# A nanobody against a bacterial DUF559 protein

The surface this nanobody covers on its target, a bacterial DUF559 domain-containing protein, is made of helices, a short strand and the loops that join them. All structures and binding effects described here come from computation, not measurement, and may be mistaken.

Target sequence: MVSAEIILWSRLKNKQLKGLKFRRQYSIGNFVVDFYCPEFKLVIELDGMTHDNSENKDIKRQEFIESFGIKCLRFTNNNIYKELDKVLEFILNTLPPRPSATPPCKGGDK

Starting nanobody: QVQLVESGGGLVQAGGSLRLSCAASGSTVSINDMGWYRQAPGKQRELVAAISRRGTILYADSVKGRFTLSRDNAKNTVYLQMNSLKPEDTAVYYCNVNMTPRYWGQGTQVTVSS

A model of the two together, with the target as the first chain:
């Protein structure tokens, strides 16, 4: 079952979610995050982690990413499989309103 | 630093109600998302309900229509009204902010007996 990352990407790519530009497998320092929206400094991660000793490392990774002013959201794979439209709505409604002077992501240059 | 104060758990018979609350303190009202997760014995922690900055609420399918999440922004507090409780709702319920692994409360036990 590959595919929560692929399923979510199919709905984020090409500025489909209200014109927001997301990048997949994006590097922040030495860490790669599942999805990143530069306009709002928003990371989205899917929970594929083991529960071994990774919790402390995950907390430190999260703190490093957040030190850049980046907001992180984490969803479970079941959120994606069973509640995808609600996940997308939640993402949109966690963002601050766009300033009128800031163009939306969909209007980017090519 | 954020401190989370949870209350409202306990033992209740099936069909009953409980109201959980969680107050976040020591931080600004710019804490954007607040919500509840739960973990039953032998199962992974799962999302129960979360509310976004602008008021969008995400519920787990298993609780829709029975649980209501609400938020008091002035107090930085969320409430989970749990109605029509079932034994399968038995779990430790954890308050969380911003849907991250950084802050979990210590959890409050909810036990629903038949």
């Amino acid at each position: 079952m590959v595919s929560a990352e692929i399923i979510l990407w199919s709905r984020l790519k090409n500025k489909q979610l209200k014109g927001l530009k997301f990048r997949r497998q994006y590097s922040i320092g030495n860490f790669v995050v599942d999805f990143y929206c530069p306009e709002f400094k928003l990371v989205i991660e899917l929970d594929g982690m083991t529960h071994d000793n990774s919790e402390n490392k995950d907390i430190k990774r999260q703190e490093f990413i957040e030190s850049f002013g980046i907001k992180c959201l984490r969803f479970t794979n079941n959120n994606i499989y069973k509640e995808l439209d609600k996940v997308l709505e939640f993402i949109l409604n966690t963002l601050p309103p766009r300033p009128s002077a800031t163009p939306p992501c969909k209007g980017g240059d090519k | 630093q954020v401190q989370l104060v949870e209350s409202g758990g306990g033992l209740v018979q099936a069909g009953g109600s409980l109201r959980l609350s969680c107050a976040a303190s020591g931080s600004t009202v710019s804490i954007n998302d607040m919500g509840w997760y739960r973990q039953a014995p032998g199962k992974q922690r799962e999302l129960v309900a979360a509310i976004s900055r602008r008021g969008t609420i995400l519920y787990a399918d298993s609780v829709k229509g029975r649980f209501t999440l609400s938020r008091d922004n002035a107090k930085n507090t969320v409430y989970l009204q749990m109605n029509s409780l079932k034994p399968e709702d038995t779990a430790v319920y954890y308050c969380n902010v911003n849907m991250t692994p950084r802050y979990w409360g210590q959890g409050t036990q909810v036990t629903v007996s038949s």

Numbering runs sequentially along each chain and follows no antibody scheme. Each trial modifies the running best, which is initially the starting nanobody.

## The CDR2 and CDR3 loops

Trial 1 makes S52R+R53T+Y59R+P101S across CDR2 and CDR3. The starting nanobody has no reliable placement on the target, so the old residues have no assignable contacts. Swap in these changes and it ends up a weaker predicted binder. The variant cannot be placed either, leaving the decline unexplained, and the start is retained.

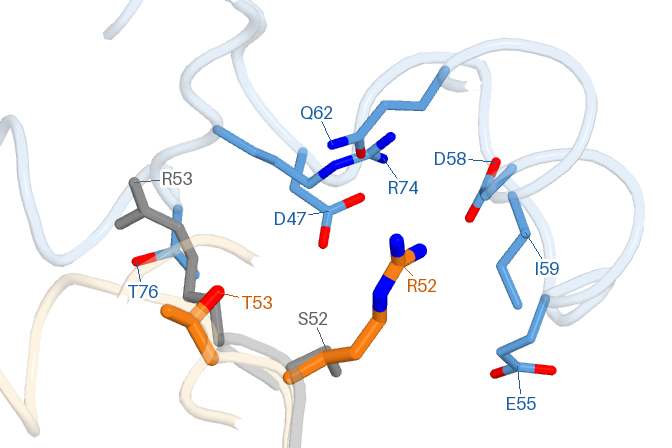
S52R and R53T near target D58, Q62 and R74, with the old binder overlaid on the new pose, old side chains gray, new ones orange and target residues blue. Only one of the repeated predictions is pictured each time, with dashes for its possible hydrogen bonds; a bond that most other predictions lack is treated as absent in the text.

Trial 2 makes T100S in CDR3, where the threonine's contacts are likewise unknown. When it is introduced, predicted binding improves. The nanobody now takes a definite pose, with S100 grazing target Q62 and E66. Losing a methyl group may help the loop settle, though such light contacts explain little. T100S is kept.

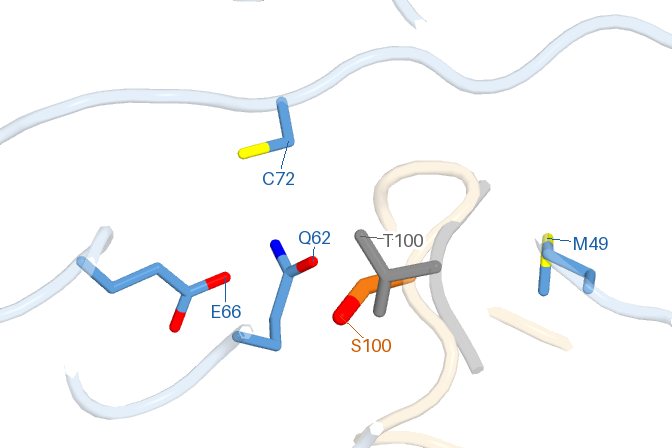
T100S beside target M49, Q62, E66 and C72.

Trial 3 makes R102Y in CDR3. The arginine lies against target Q62, E63 and E66 and forms a salt bridge with E66. This variant is predicted to bind far less tightly than the running best. It has no dependable pose, probably because neutral tyrosine cannot replace a positive charge facing an acidic helix. R102 stays.

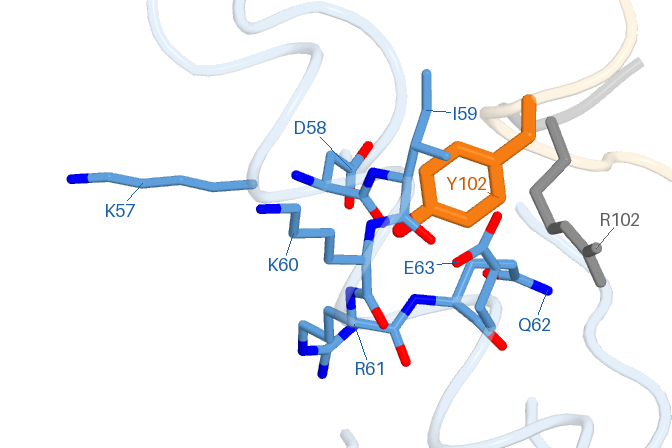
R102Y overlaid on the earlier pose, near target I59, Q62 and E63.

In trial 4 the change is R54P in CDR2. The arginine hydrogen-bonds to the backbone of target L92 and L95, and engages N93 through packing and hydrogen bonds, including one between backbones. The computed outcome is a steep decline, and the placement becomes uncertain. Proline lacks both arginine's side-chain donors and a backbone NH, so it likely cannot sustain this network. The change is dropped.

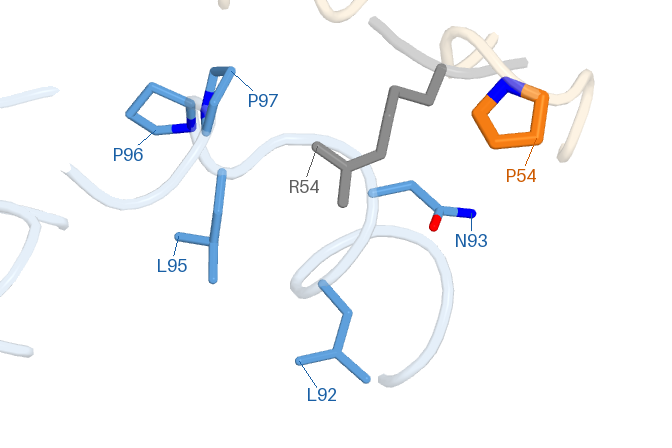
R54P beside target L92, N93, L95 and P97.

## CDR2 and the helix around target F90

Trial 5 makes I57G+L58D+N96Q+S100E. In CDR2, I57 brushes target K86, while L58 rests on F75, N79, E83 and V87. In CDR3, N96 has no lasting contact and S100 lightly meets target Q62 and E66. With these installed, the nanobody is expected to prove a much inferior binder, and no clear pose emerges. Aspartate on a partly hydrophobic patch and glutamate near target E66 are both plausible causes, but neither is isolated. The set is discarded.

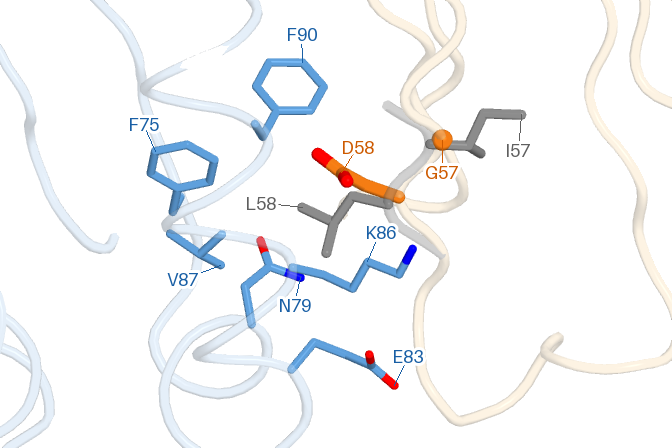
L58D and I57G overlaid on the earlier pose, near target F75, N79, K86 and V87.

Trial 6 makes S52Y in CDR2. The serine sits against target F90 and N93 and hydrogen-bonds to the N93 backbone. Set against the running best, the variant is a far weaker binder in prediction. It loses its defined placement, which suggests there is too little room for an aromatic ring. S52 stays.

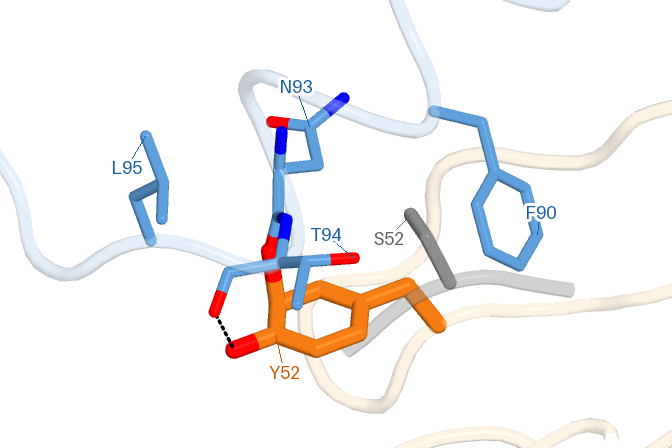
S52Y beside target F90, N93 and T94.

Trial 7 makes I57V, shortening a CDR2 side chain that only skims target K86. Swap it in and the nanobody ends up a stronger predicted binder. Valine skims K86 too, but contacts appear elsewhere: binder S52 meets target T94, binder T56 meets target K86, and the backbone of binder M99 hydrogen-bonds to target R74. The benefit therefore seems indirect, perhaps from a small reseating of the loops. I57V is carried forward.

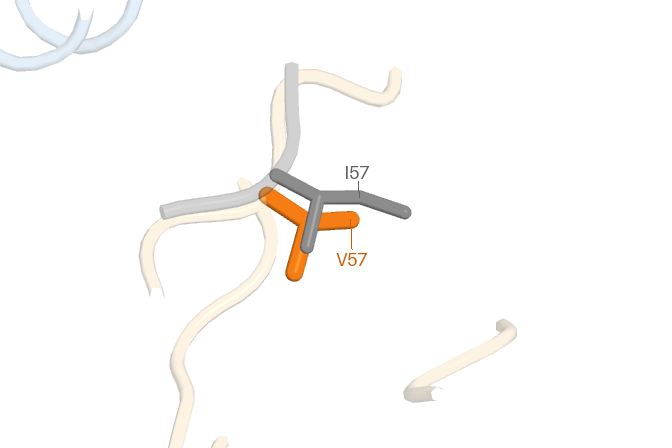
I57V, with no target residue near enough to be drawn.

Trial 8 makes S52A. The serine now touches target F90, N93 and T94 and still bonds to the N93 backbone. When alanine is introduced into the running best, modelled binding is weakened. A52 still touches F90 and N93, but the hydrogen bond and T94 contact are gone. Binder T56 and L58 also lose target K86, and binder Q44 loses target T50. The missing hydroxyl is a likely cause, and serine is retained.

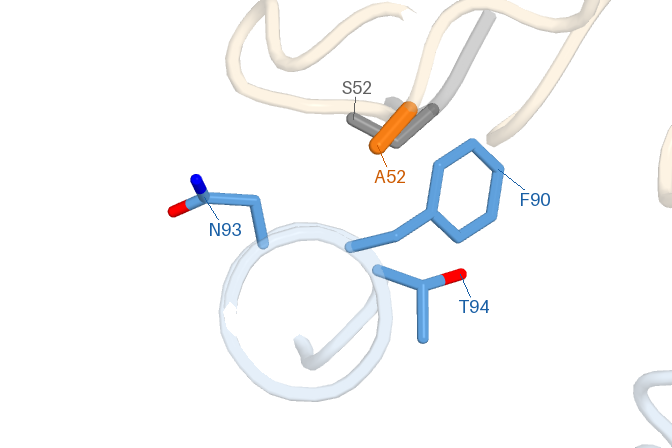
S52A beside target F90, N93 and T94.

Trial 9 makes D33N+S52A+R53K+L58M. In CDR1, D33 touches target F90 and hydrogen-bonds to T94, while binder S52 has the contacts just described. Binder R53 bonds to the backbone of target N93 and T94 but lies near the similarly charged K71. Binder L58 covers target F75, N79, E83, K86, V87 and F90. This variant is predicted to bind more tightly than the running best.

N33 keeps only target F90, A52 keeps F90 and N93, and K53 just reaches N93 and T94. M58 covers the leucine's patch except for E83, and binder R54 gains target P97. Eased repulsion from K71 or a better fit by flexible methionine might outweigh the lost hydrogen bonds, but no single change can be credited. All four are kept, including S52A, which is unfavorable alone.

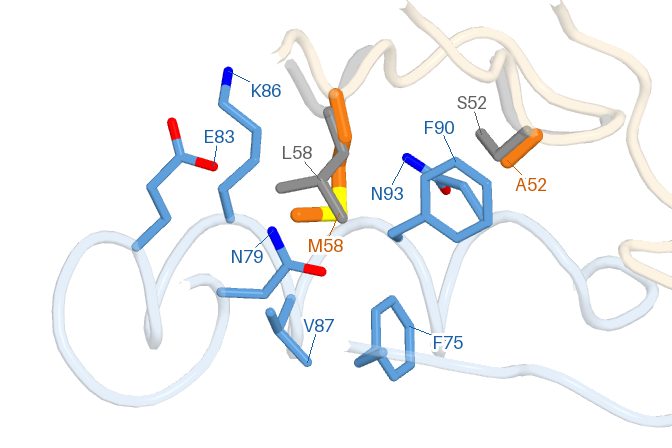
L58M and S52A among target F75, N79, V87, F90 and N93.

## The hydrophobic patch and the acidic helix

Trial 10 makes M58Y+R102K. Binder M58 lies on target F75, N79, K86, V87 and F90. Binder R102 runs along target I59, Q62 and E63, with salt bridges to E63 and E66. The predicted outcome for binding is a sharp decline, with no trustworthy pose. Tyrosine may be too bulky for the patch, or lysine may lack arginine's reach and hydrogen-bonding geometry despite sharing its charge. Neither change is kept.

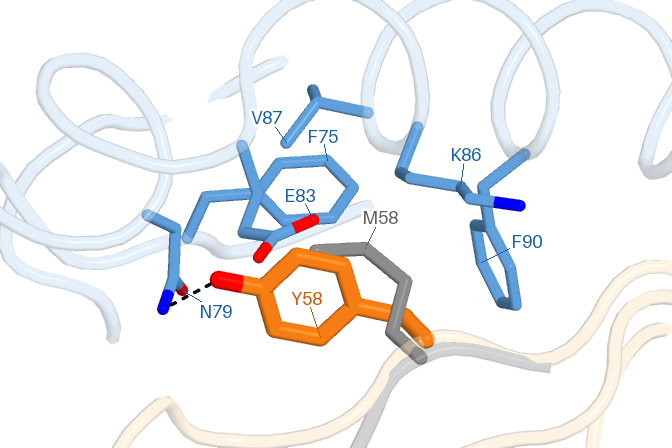
M58Y among target F75, N79, K86, V87 and F90.

Trial 11 makes A50E, at a CDR2 alanine resting against target F90. With it installed, the nanobody is expected to be a markedly inferior binder. E50 still touches F90, but the pose shifts. Binder N33 gains a hydrogen bond to target T94, while binder R54 loses its bond to the L95 backbone. Binder N32 and Y37 part from target K71 and M49, respectively. Fitting a larger, charged group beside F90 may be costly in this sequence context. A50 stays.

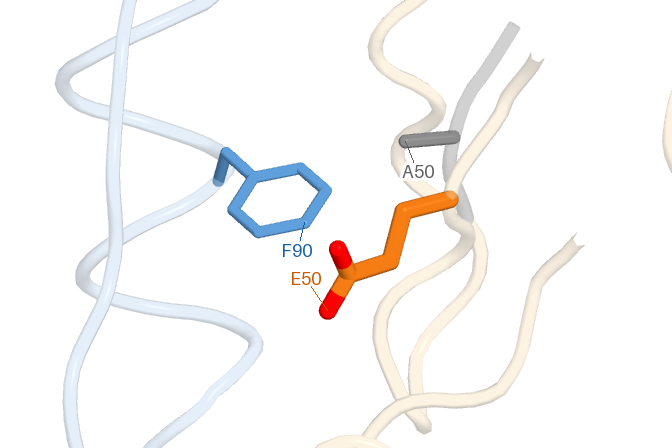
A50E beside target F90.

Trial 12 makes A52S+M58L+M99V+R102L. Binder A52 touches target F90 and N93, M58 covers the hydrophobic patch, and R102 pairs with target E63 and E66. In CDR3, M99 contacts target L73, R74 and F90. Set against the running best, the variant is computed to be much weaker, and its placement is unresolved. Two changes restore residues tolerated earlier, so suspicion falls on the lost charge at 102 or the shorter side chain at 99. The set is dropped.

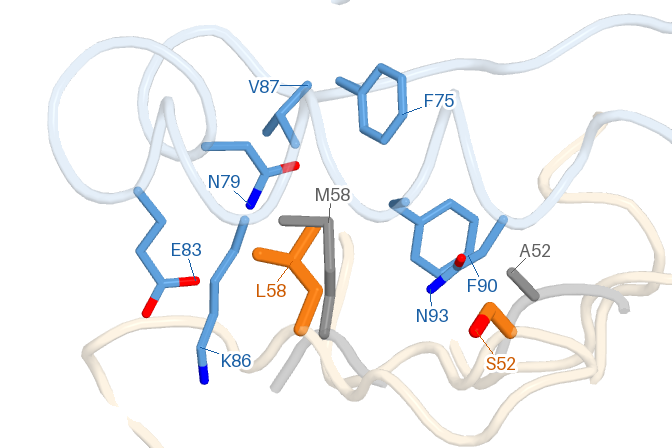
M58L and A52S among target F75, V87, F90 and N93.

## The loops at the edges of the interface

Trial 13 makes R54Y+S100T. Binder R54 holds target L92, N93, L95 and P97, and binder S100 hydrogen-bonds to target E66. Swap in the pair and the nanobody ends up a far weaker predicted binder. It adopts a different pose, with Y54 against target E66, K71 and C72, and T100 against T76. Loss of the arginine network would fit the R54P result, although reversing T100S may also contribute. Both changes are discarded.

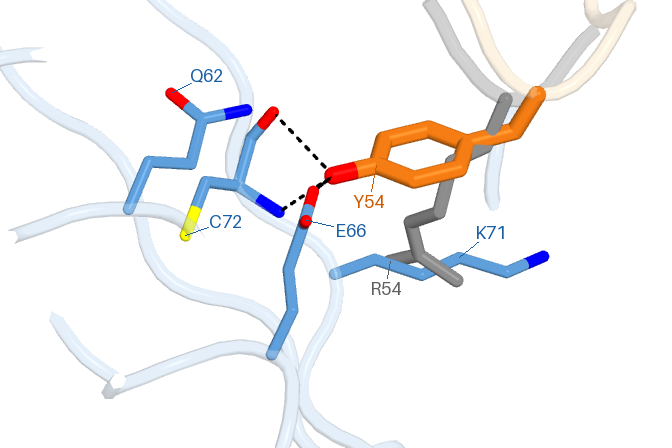
R54Y near target E66, K71 and C72, with the old binder overlaid on the new pose.

Trial 14 makes I31T, at a CDR1 residue with no persistent target contact. When it is introduced, predicted binding is weakened. T31 grazes target K71, binder N98 also reaches K71, and binder N33 gains packing and a hydrogen bond with target T94. Meanwhile, binder N32, Y37 and M99 lose their respective links to target K71, M49 and R74, the last a backbone hydrogen bond. This mixed exchange does not clearly explain the decline. I31 stays.

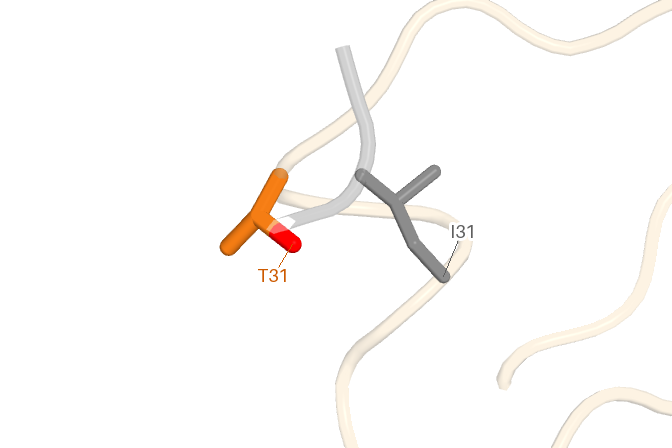
I31T, with the old binder overlaid on the new pose and no target residue close enough to draw.

Trial 15 makes A52R+P101S. Binder A52 sits against target F90 and N93, and P101 in CDR3 against target M49, D58 and Q62. This variant is modelled to bind much less tightly than the running best, and it finds no settled pose. Arginine may crowd position 52, as tyrosine seems to, while serine may loosen CDR3. The effects cannot be separated, and neither change is kept.

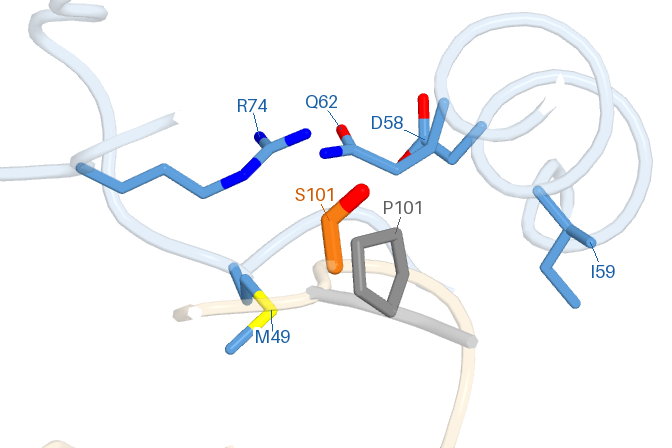
P101S overlaid on the earlier pose, near target M49, D58 and Q62.

In trial 16 the change is I31T+A50E. Binder I31 makes no regular contact, and A50 rests against target F90. The predicted outcome for binding is an improvement. T31 has no consistent partner, E50 remains on F90, and the pose shifts. Binder N33 trades target F90 for packing and a hydrogen bond with T94, binder Y37 moves from target M49 to I59, and binder N32 leaves target K71. Each change is unfavorable alone in this same background, so the gain belongs to the pair. Together they may allow a better seating, though the contacts do not show how. Both are kept.

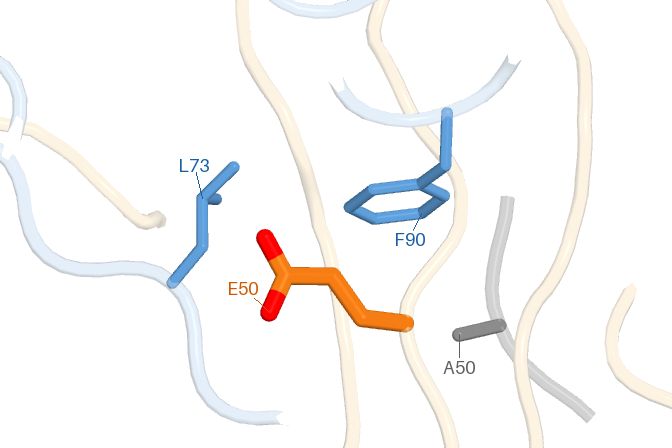
A50E beside target L73 and F90.

## The whole interface

The best design overall comes from trial 16 and carries I31T+D33N+A50E+S52A+R53K+I57V+L58M+T100S. It is predicted to bind far better than the start, with a confidently modelled interface.

Final nanobody: QVQLVESGGGLVQAGGSLRLSCAASGSTVSTNNMGWYRQAPGKQRELVAEIAKRGTVMYADSVKGRFTLSRDNAKNTVYLQMNSLKPEDTAVYYCNVNMSPRYWGQGTQVTVSS

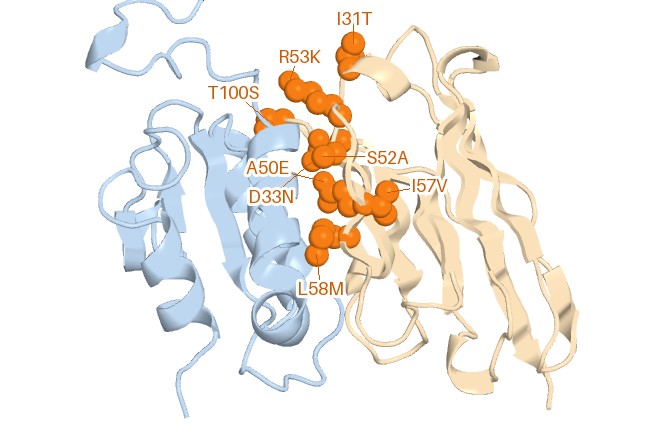
The final complex, with the target pale blue, the binder pale orange and side chains that differ from the start as orange spheres.

The predictions favor a binder with an arginine at each of two anchor points. R54 hydrogen-bonds to the target backbone around L92 to L95, and R102 pairs with the acidic helix at E66. They also favor an aliphatic side chain at 58, methionine or leucine, over target F75, V87 and F90. Position 52 suits a small serine or alanine, while valine at 57 and serine at 100 each outperform a slightly larger relative. The modelled framework adds polar support that no trial tests directly: Y37 to target Q62, D61 to T76 and N78, K64 to E83, and W104 to E63.

The predictions disfavor replacing either arginine or adding bulk at 52. Less certainly, since the evidence comes from combined changes, they disfavor aspartate or tyrosine at 58 and the loss of P101. They favor T31 and E50 as a pair, but neither on its own.